The binder in this story is an antibody Fv, and it covers a patch of strands and loops on a bacterial PEGA domain-containing protein. Exposed aromatic rings share that surface with acidic and basic side chains. Every structure and binding outcome here is computed, and none has been measured in the lab.

Target sequence: MEHVIVRFPESRIVFIDGAEGGITNRRLRVDEGTHTFKLADPKDYTPNWRRPTVTGTNPNKPMEVIFEKIQV

Starting binder: VH: QVQLQQSGAELMKPGASVKISCKATGYTSSFYDMEWVKQRPGHGLEWIGEIELSSGSAHYNEKFKGKATFTADKSSNTAYMQLSSLTSEDSAVYYCARTDWRRAIPMEYWGQGTSVTVSS VL: DIKMTQSPSSMYASLGERVTITCKASQDIEDDLNWFQQKPGKSPKTLIYRASTLFDGVPSRFSGSGSGQDYSLTISSLEYEDMGIYYCLQDYSYRFTFGSGTKLEIK

Predicted structure:
Amino acid sequence: MEHVIVRFPESRIVFIDGAEGGITNRRLRVDEGTHTFKLADPKDYTPNWRRPTVTGTNPNKPMEVIFEKIQV
Amino acid sequence: QVQLQQSGAELMKPGASVKISCKATGYTSSFYDMEWVKQRPGHGLEWIGEIELSSGSAHYNEKFKGKATFTADKSSNTAYMQLSSLTSEDSAVYYCARTDWRRAIPMEYWGQGTSVTVSS
Amino acid sequence: DIKMTQSPSSMYASLGERVTITCKASQDIEDDLNWFQQKPGKSPKTLIYRASTLFDGVPSRFSGSGSGQDYSLTISSLEYEDMGIYYCLQDYSYRFTFGSGTKLEIK
Repeated sequence: MEHVIVRFPESRIVFIDGAEGGITNRRLRVDEGTHTFKLADPKDYTPNWRRPTVTGTNPNKPMEVIFEKIQV
Repeated sequence: QVQLQQSGAELMKPGASVKISCKATGYTSSFYDMEWVKQRPGHGLEWIGEIELSSGSAHYNEKFKGKATFTADKSSNTAYMQLSSLTSEDSAVYYCARTDWRRAIPMEYWGQGTSVTVSS
Repeated sequence: DIKMTQSPSSMYASLGERVTITCKASQDIEDDLNWFQQKPGKSPKTLIYRASTLFDGVPSRFSGSGSGQDYSLTISSLEYEDMGIYYCLQDYSYRFTFGSGTKLEIK
């Protein structure tokens, strides 16, 4: 079980592999492997997707998955 | 195997509206975007926009705002595009294409295309 | 919007020839670059996704390369069935944009 924090300047629902998987800026759990991350609307973020391979994490060293806010 | 079946060719008069359907079979998840693409003879591919099947949320290329309107029927896995106030510039082949959120491969599967001809 | 500059717009090549088609993005798109082939009278189909990953069922003579803003599609040895129009597409932004297309003809 791996640990991820999806970073974004505000609270946003996170979709993981097509399903609702948590909220930005909070520690989330995913299985080891490659996962697709996307945020809920509005489309005020970039990139459209993040698709990292998540491995070698623990609760004290989660992988950070970063989305940047853009002006829409 | 995912297949996208579009409605048949349309011959339309200027000023009319047309509604094109795109039905997905072989996949039941609603976590995908249906993309819409325009191709005129001698022109390339233009992205019109997309609709998220799970939420019904639609996003449009600015060029097509006011021209195209997307809707979806999640229970039948069918997306629709309506084109309004048709002119000769709207004569084209229109494609639907599907982007599955899990795979994140854009336009992984394409419909067969729907020809719209606007006569004078 | 992210502009995709595709070149050449058209080309003639001989059977067995190595063919290269390029796309340049107006910004870094982090390998979110896809290649499509459209044969005459047919719908487009995916050749390459994520810059370099070959789509299922696509012949191994097709390959993709590049990073950042600069990407290429290569056909190692041109076959007659490869005639058609090739498009790149960026999906870095939700506002997808295509390249203008490359018409490939066999002489």

On the target, Phe15, Lys38 and Leu39 sit in strands, while loops supply Asp17, Gly18, Thr36, Asp41, Lys43 and the stretch from Thr46 to Arg51. Binder residues are marked HC (heavy chain) or LC (light chain), and unmarked residues belong to the target. Numbering is sequential along each chain. Each variant is compared with the parent, the best design up to that point.

## HC R103D

Problem: HC Arg103, in CDR-H3, only grazes the target's Arg51. Is the R103D variant predicted to outperform the parent at binding?

Solution: Yes, it comes out ahead and becomes the new parent. HC Asp103 makes only glancing contact with Thr36 and Arg51, so the likely benefit is electrostatic: a negative charge replaces a positive one near a target arginine.

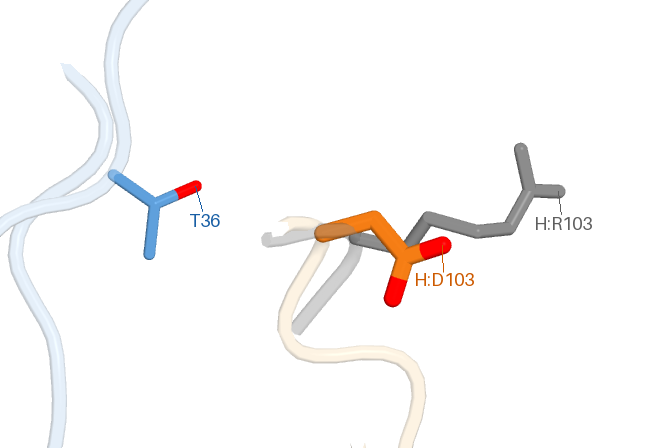
HC R103D beside target Thr36, with the old side chain in gray, the new one in orange and the target in blue. Only one of the repeated predictions is pictured each time, with dashes for its possible hydrogen bonds; the description keeps to bonds found in a majority of the models.

## HC F31Y

Problem: HC Phe31, in CDR-H1, rests against Phe15 and Gly18. Does the F31Y variant retain less predicted affinity than the parent?

Solution: No, it retains about the same, and the parent stays. Tyrosine touches the same residues, which suggests that the ring does the work and the added hydroxyl matters little.

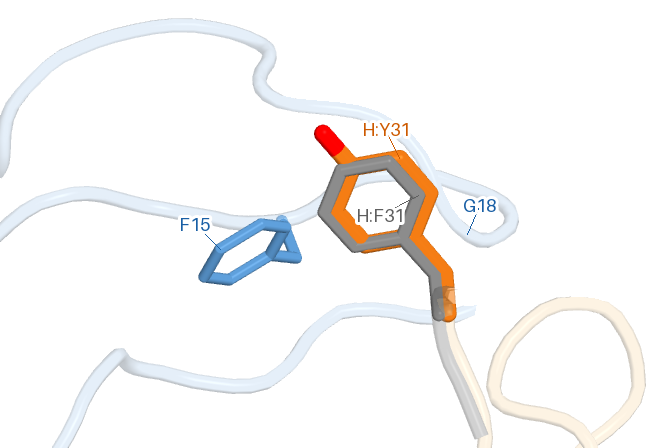
HC F31Y with target Phe15 and Gly18.

## HC W101Y

Problem: HC Trp101, in CDR-H3, lies against Phe15, Lys38 and Trp49. If we make W101Y, do we lose predicted affinity?

Solution: Yes, it falls sharply, so the tryptophan stays. Tyrosine reaches Lys38 and Trp49 but lets go of Phe15, and HC Glu52 loses its salt bridge to Lys43. New contacts to Trp49 from HC Thr99 and LC Asp91 do not compensate. A single ring probably cannot cover this site as well as tryptophan's fused pair.

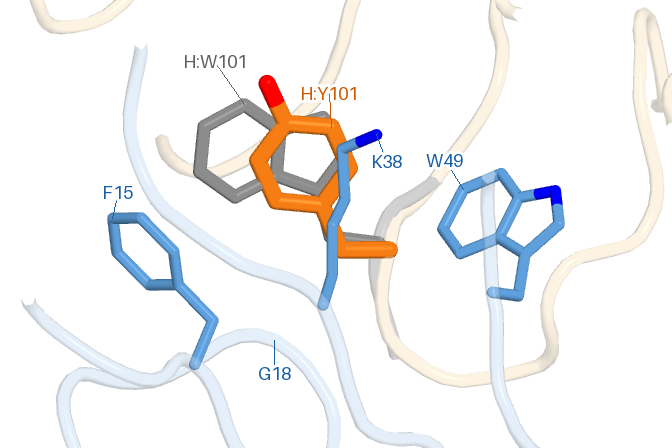
HC W101Y with target Phe15, Gly18, Lys38 and Trp49.

## LC E30I/Y92H/S93R/Y94F

Problem: LC Glu30, in CDR-L1, forms a salt bridge with the target's Arg50. In CDR-L3, LC Tyr92 touches Pro47 and pairs backbones with Asn48, LC Ser93 brushes Asn48, and LC Tyr94 leans on Lys43. With E30I/Y92H/S93R/Y94F, does the modelled binder hold on any differently?

Solution: Yes, it loses much of its hold, and the variant is dropped. LC His92 adds hydrogen bonds to Thr46, and the backbones of LC Arg93 and LC Phe94 bond to Asn48, but LC Ile30 makes no lasting contact. The missing salt bridge is a plausible cause, as is an extra arginine near a basic surface, though no mutation is tested separately.

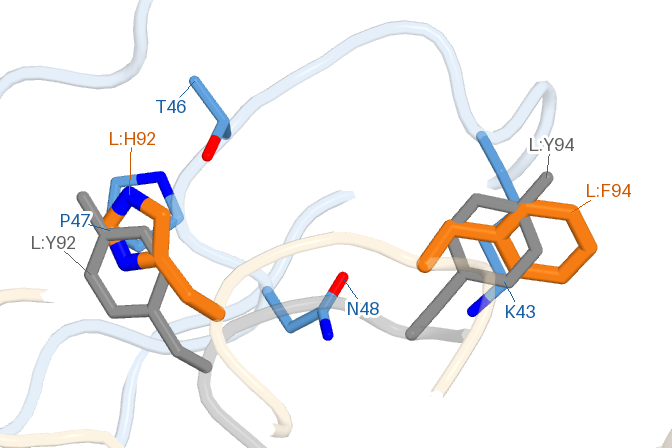
LC Y92H/Y94F with target Lys43, Thr46, Pro47 and Asn48.

## HC W101Y/D103T/A104H with LC Y94V

Problem: HC Trp101 spans Phe15, Lys38 and Trp49, HC Asp103 skims Thr36 and Arg51, HC Ala104 touches Trp49, and LC Tyr94 meets Lys43. Is predicted binding enhanced by HC W101Y/D103T/A104H with LC Y94V?

Solution: No, it is diminished, and the parent stands. HC His104 hydrogen-bonds to Thr36, and LC Val94 extends to Tyr45 and Asn48. However, HC Tyr101 misses Trp49 and HC Thr103 has no stable contact. The variant gives up both the tryptophan and the helpful aspartate, which may outweigh its gains.

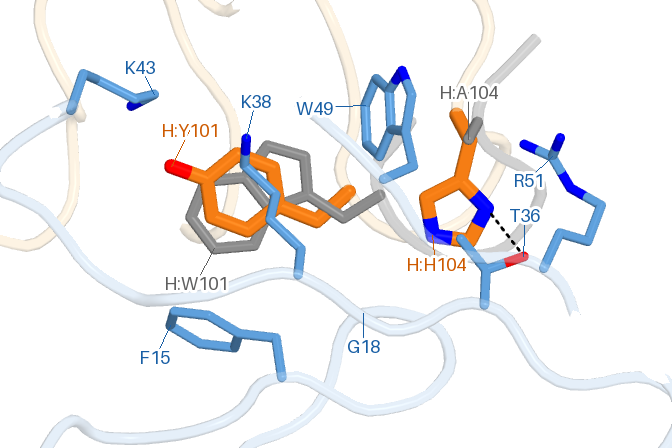
HC W101Y/A104H with target Phe15, Gly18, Thr36, Lys38, Lys43, Trp49 and Arg51.

## HC H59Y

Problem: HC His59, in CDR-H2, hydrogen-bonds to Asp41 and sits against Lys43. Should we expect the H59Y variant to outperform the parent?

Solution: No, it is predicted to underperform and is set aside. Tyrosine stays against Lys43 and bonds to its backbone instead of to Asp41, which HC Ser55 picks up. Lys43 also trades HC Glu52 for HC Asp33 and HC Glu50 as salt-bridge partners. The bulkier ring may fit this loop less well, but the contacts offer no clear explanation.

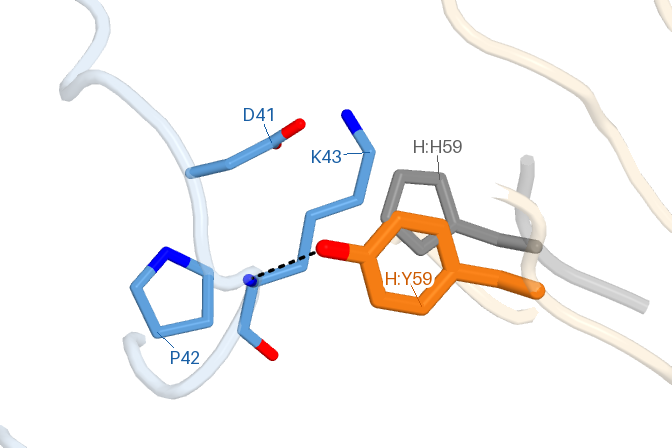
HC H59Y with target Asp41, Pro42 and Lys43.

## LC D91V

Problem: LC Asp91, in CDR-L3, makes only faint contact with Asn48 and Trp49. Does the D91V variant retain less computed affinity?

Solution: Yes, far less, so the aspartate stays. Valine merely brushes Asn48, and HC Phe31 comes away from Phe15. Aspartate can accept a hydrogen bond from Trp49, as it does in the HC W101Y model, and valine's side chain cannot. That may be part of the reason, although the parent's light contacts hardly account for so large a drop.

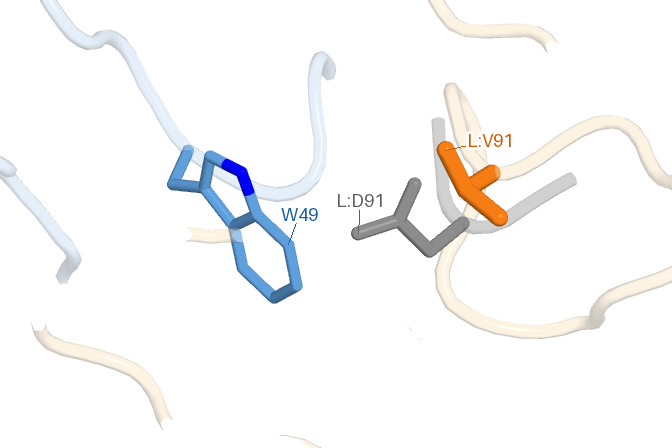
LC D91V with target Trp49.

## LC R50K

Problem: LC Arg50, in CDR-L2, presses against the target's Arg51, putting like charges close together. If we make R50K, does the model show a loss of affinity?

Solution: No, predicted affinity is kept at about the same level, and the parent is unchanged. Lysine makes no consistent contact with the target. Lost packing and eased repulsion may roughly cancel.

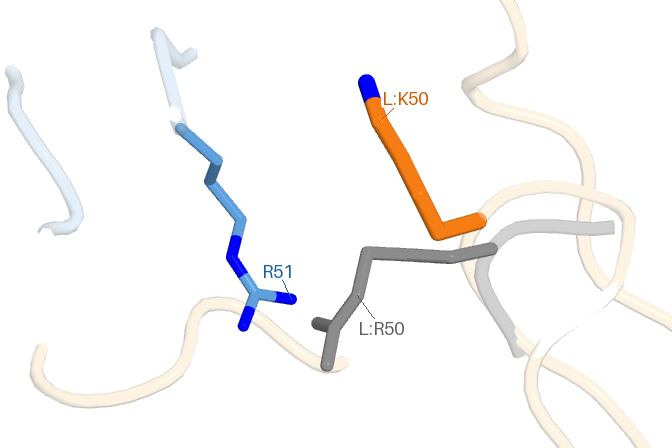
LC R50K with target Arg51.

## HC E52Y with LC Y92Q/Y94M

Problem: HC Glu52, in CDR-H2, forms a salt bridge with Lys43 but sits close to the like-charged Asp41. LC Tyr92 contacts Pro47 and Asn48, and LC Tyr94 contacts Lys43. Does HC E52Y with LC Y92Q/Y94M change the predicted hold on the target?

Solution: Yes, the hold is much weaker, and nothing carries forward. LC Gln92 adds a hydrogen bond to Thr46, and LC Met94 spreads across Lys43, Tyr45 and Asn48. HC Tyr52 just reaches Phe15 and Gly18, while HC Phe31 loses Phe15. The new ring might crowd its neighbor, but any of the mutations could be responsible.

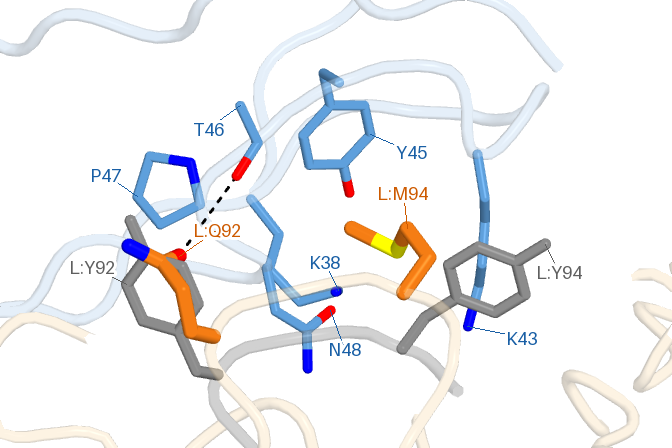
LC Y92Q/Y94M with target Lys38, Lys43, Tyr45, Thr46, Pro47 and Asn48.

## HC E52M/W101Y/A104H with LC Y94F

Problem: HC Glu52 and LC Tyr94 both meet Lys43, HC Ala104 touches Trp49, and HC Trp101 covers Phe15, Lys38 and Trp49. Is modelled binding enhanced by HC E52M/W101Y/A104H with LC Y94F?

Solution: No, it is diminished, so we keep the parent. HC Met52 finds Phe15, HC His104 hydrogen-bonds to Trp49, and LC Phe94 adds Tyr45 and Asn48. HC Tyr101 gains a backbone bond to Gly18 but leaves Trp49, and hydrogen bonds from HC His59 and HC Arg102 disappear. Losing the tryptophan is a likely contributor, since that mutation hurts by itself.

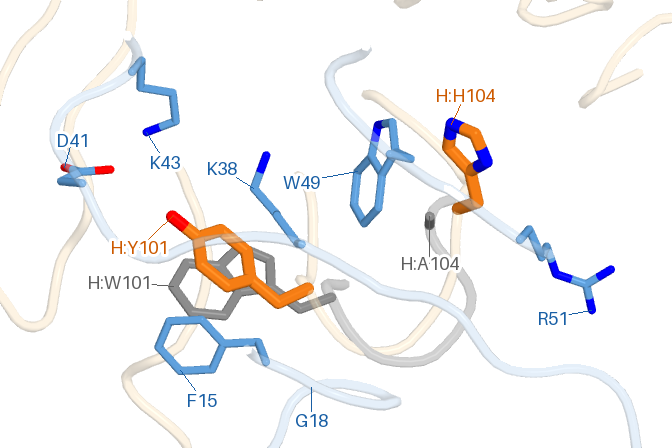
HC W101Y/A104H with target Phe15, Gly18, Lys38, Asp41, Lys43, Trp49 and Arg51.

## HC F31Y/A58T/R102K

Problem: HC Phe31 rests on Phe15 and Gly18, and HC Ala58 has no lasting target contact. HC Arg102 lies against Asp17 and bonds to Thr36 through its backbone. Is F31Y/A58T/R102K predicted to outperform the parent?

Solution: Yes, it outperforms and takes over as parent. HC Tyr31 and HC Lys102 keep the old contacts, HC Thr58 adds none, and the salt bridge from HC Glu52 to Lys43 is lost, so the contacts leave the gain unexplained. F31Y alone is neutral, which points to the other mutations or to the combination.

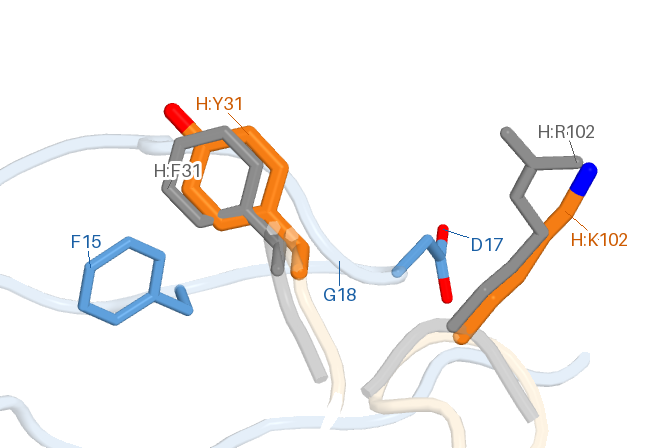
HC F31Y/R102K with target Phe15, Asp17 and Gly18.

## HC S57R with LC R50Y/Y94M

Problem: HC Ser57, in CDR-H2, hydrogen-bonds to Asp41, LC Arg50 abuts Arg51, and LC Tyr94 leans on Lys43. Does HC S57R with LC R50Y/Y94M retain less predicted affinity?

Solution: Yes, much less, and it is discarded. The new contacts look attractive: HC Arg57 forms a salt bridge with Asp41, LC Tyr50 meets Arg51 without repulsion, and LC Met94 still touches Lys43. HC His59 loses Asp41 and HC Tyr31 loses Gly18, but the cause is unclear. One suspect is the loss of LC Tyr94, since every variant replacing it has fared worse, always alongside other mutations.

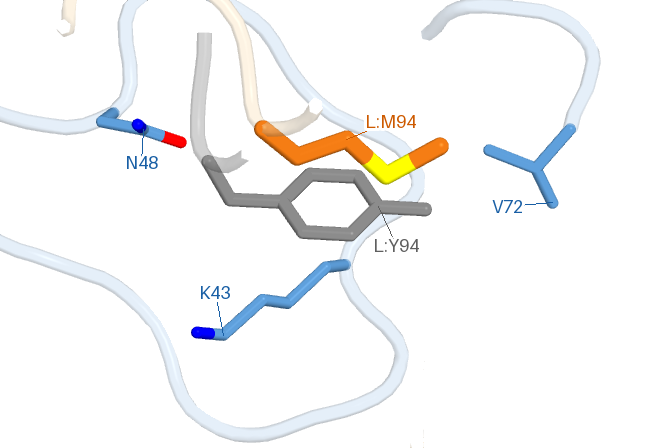
LC Y94M with target Lys43, Asn48 and Val72.

## HC W101Y with HC Tyr31, Thr58 and Lys102

Problem: In the current parent, HC Trp101 still contacts Phe15, Lys38 and Trp49. If we make W101Y in this setting, is affinity expected to fall?

Solution: Yes, predicted affinity falls, and the tryptophan stays. This time tyrosine keeps Phe15 and Lys38 but misses Trp49, and a new hydrogen bond from HC Tyr31 to Glu20 does not rescue it. The missing contact differs between models, so overall ring size probably matters more than any one partner.

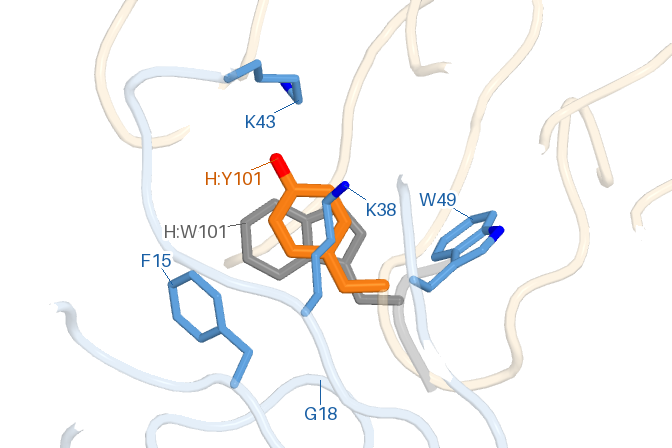
HC W101Y with target Phe15, Gly18, Lys38, Lys43 and Trp49.

## HC E52N/H59E with LC Y92I/F96Y

Problem: HC Glu52 now sits near Asp41 without a salt bridge to offset the repulsion, and HC His59 contacts Asp41 and Lys43. LC Tyr92 meets Pro47 and Asn48, while LC Phe96, in CDR-L3, grazes Asn48. With HC E52N/H59E and LC Y92I/F96Y, does the modelled binder hold on differently?

Solution: Yes, it holds on better, and this becomes the parent. HC Asn52 removes a negative charge beside Asp41, and LC Tyr96 hydrogen-bonds to Asn48. LC Ile92 gives up Pro47 but keeps the backbone pairing. HC Glu59 contacts Lys43 much as tyrosine did, but brings a complementary charge, and HC Asp33 and HC Glu50 form salt bridges to that lysine. HC Trp101 parts from Trp49, yet the variant still gains. Better charge matching and the Asn48 bond are plausible reasons, though no single mutation can take the credit.

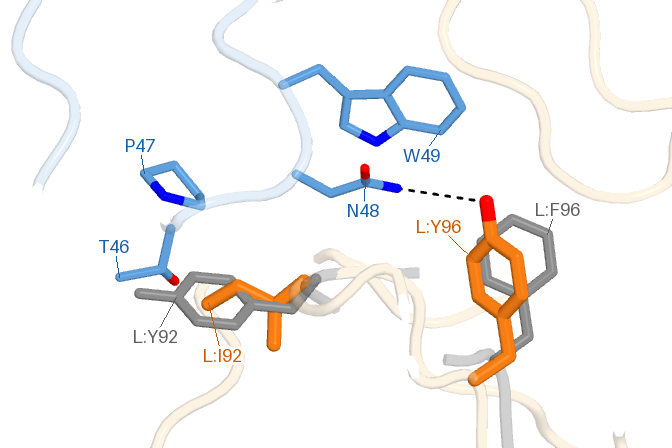
LC Y92I/F96Y with target Thr46, Pro47, Asn48 and Trp49.

## LC D91P

Problem: In this parent, LC Asp91 hydrogen-bonds to Trp49. Is predicted binding enhanced by D91P?

Solution: No, it is greatly diminished, and the parent remains. Proline lies against Trp49 and bonds to Asn48 through its backbone, while HC Thr99 loses Trp49 and HC Trp101 loses Leu39. Like valine, proline has a nonpolar side chain, so this position probably needs aspartate's charge or hydrogen bonding.

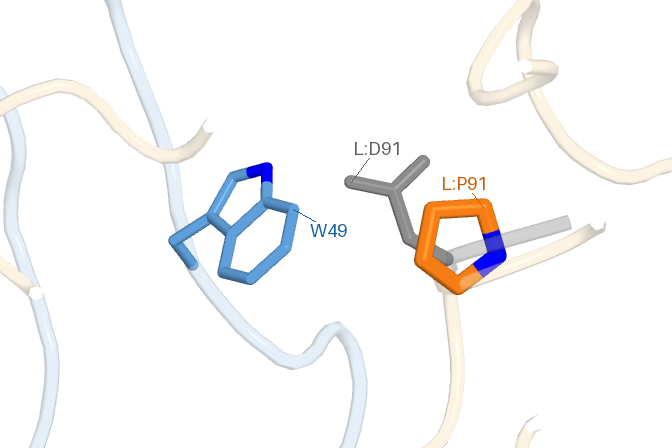
LC D91P with target Trp49.

## What the target wants

The best design carries HC F31Y/E52N/A58T/H59E/R102K/R103D and LC Y92I/F96Y. It is predicted to bind far better than the starting design, with a confidently modelled interface.

Final binder: VH: QVQLQQSGAELMKPGASVKISCKATGYTSSYYDMEWVKQRPGHGLEWIGEINLSSGSTEYNEKFKGKATFTADKSSNTAYMQLSSLTSEDSAVYYCARTDWKDAIPMEYWGQGTSVTVSS VL: DIKMTQSPSSMYASLGERVTITCKASQDIEDDLNWFQQKPGKSPKTLIYRASTLFDGVPSRFSGSGSGQDYSLTISSLEYEDMGIYYCLQDISYRYTFGSGTKLEIK

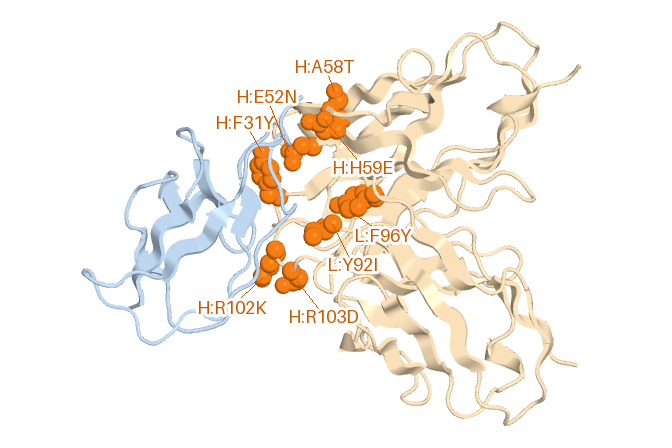
The whole final complex, with the target in pale blue, the binder in pale orange and side chains that differ from the start as orange spheres.

The predictions favor tryptophan at HC 101, covering Phe15, Lys38, Leu39 and Ala40, with either phenylalanine or tyrosine at HC 31 beside Phe15. They also favor aspartate at LC 91, bonded to a Trp49 that HC Thr99, HC Ala104 and HC Pro106 surround. Near Arg51, aspartate does better than arginine at HC 103.

The remaining preferences are less certain because they rest on combined mutations or on contacts alone. Lys43 suits acidic partners at HC 33, 50 and 59, along with LC Tyr94. Asp41 suits neutral polar neighbors such as HC Asn52 and HC Ser55. Asn48 takes hydrogen bonds from LC Tyr96 and the backbone of LC 92, HC Lys102 lies against Asp17, and LC Glu30 pairs with the target's Arg50.

The models argue against shrinking HC Trp101 to tyrosine, making LC 91 nonpolar or placing tyrosine at HC 59, and they suggest caution in replacing LC Tyr94 or LC Glu30. Extra contacts alone are a poor guide here, since several variants gain hydrogen bonds or salt bridges and still lose predicted affinity.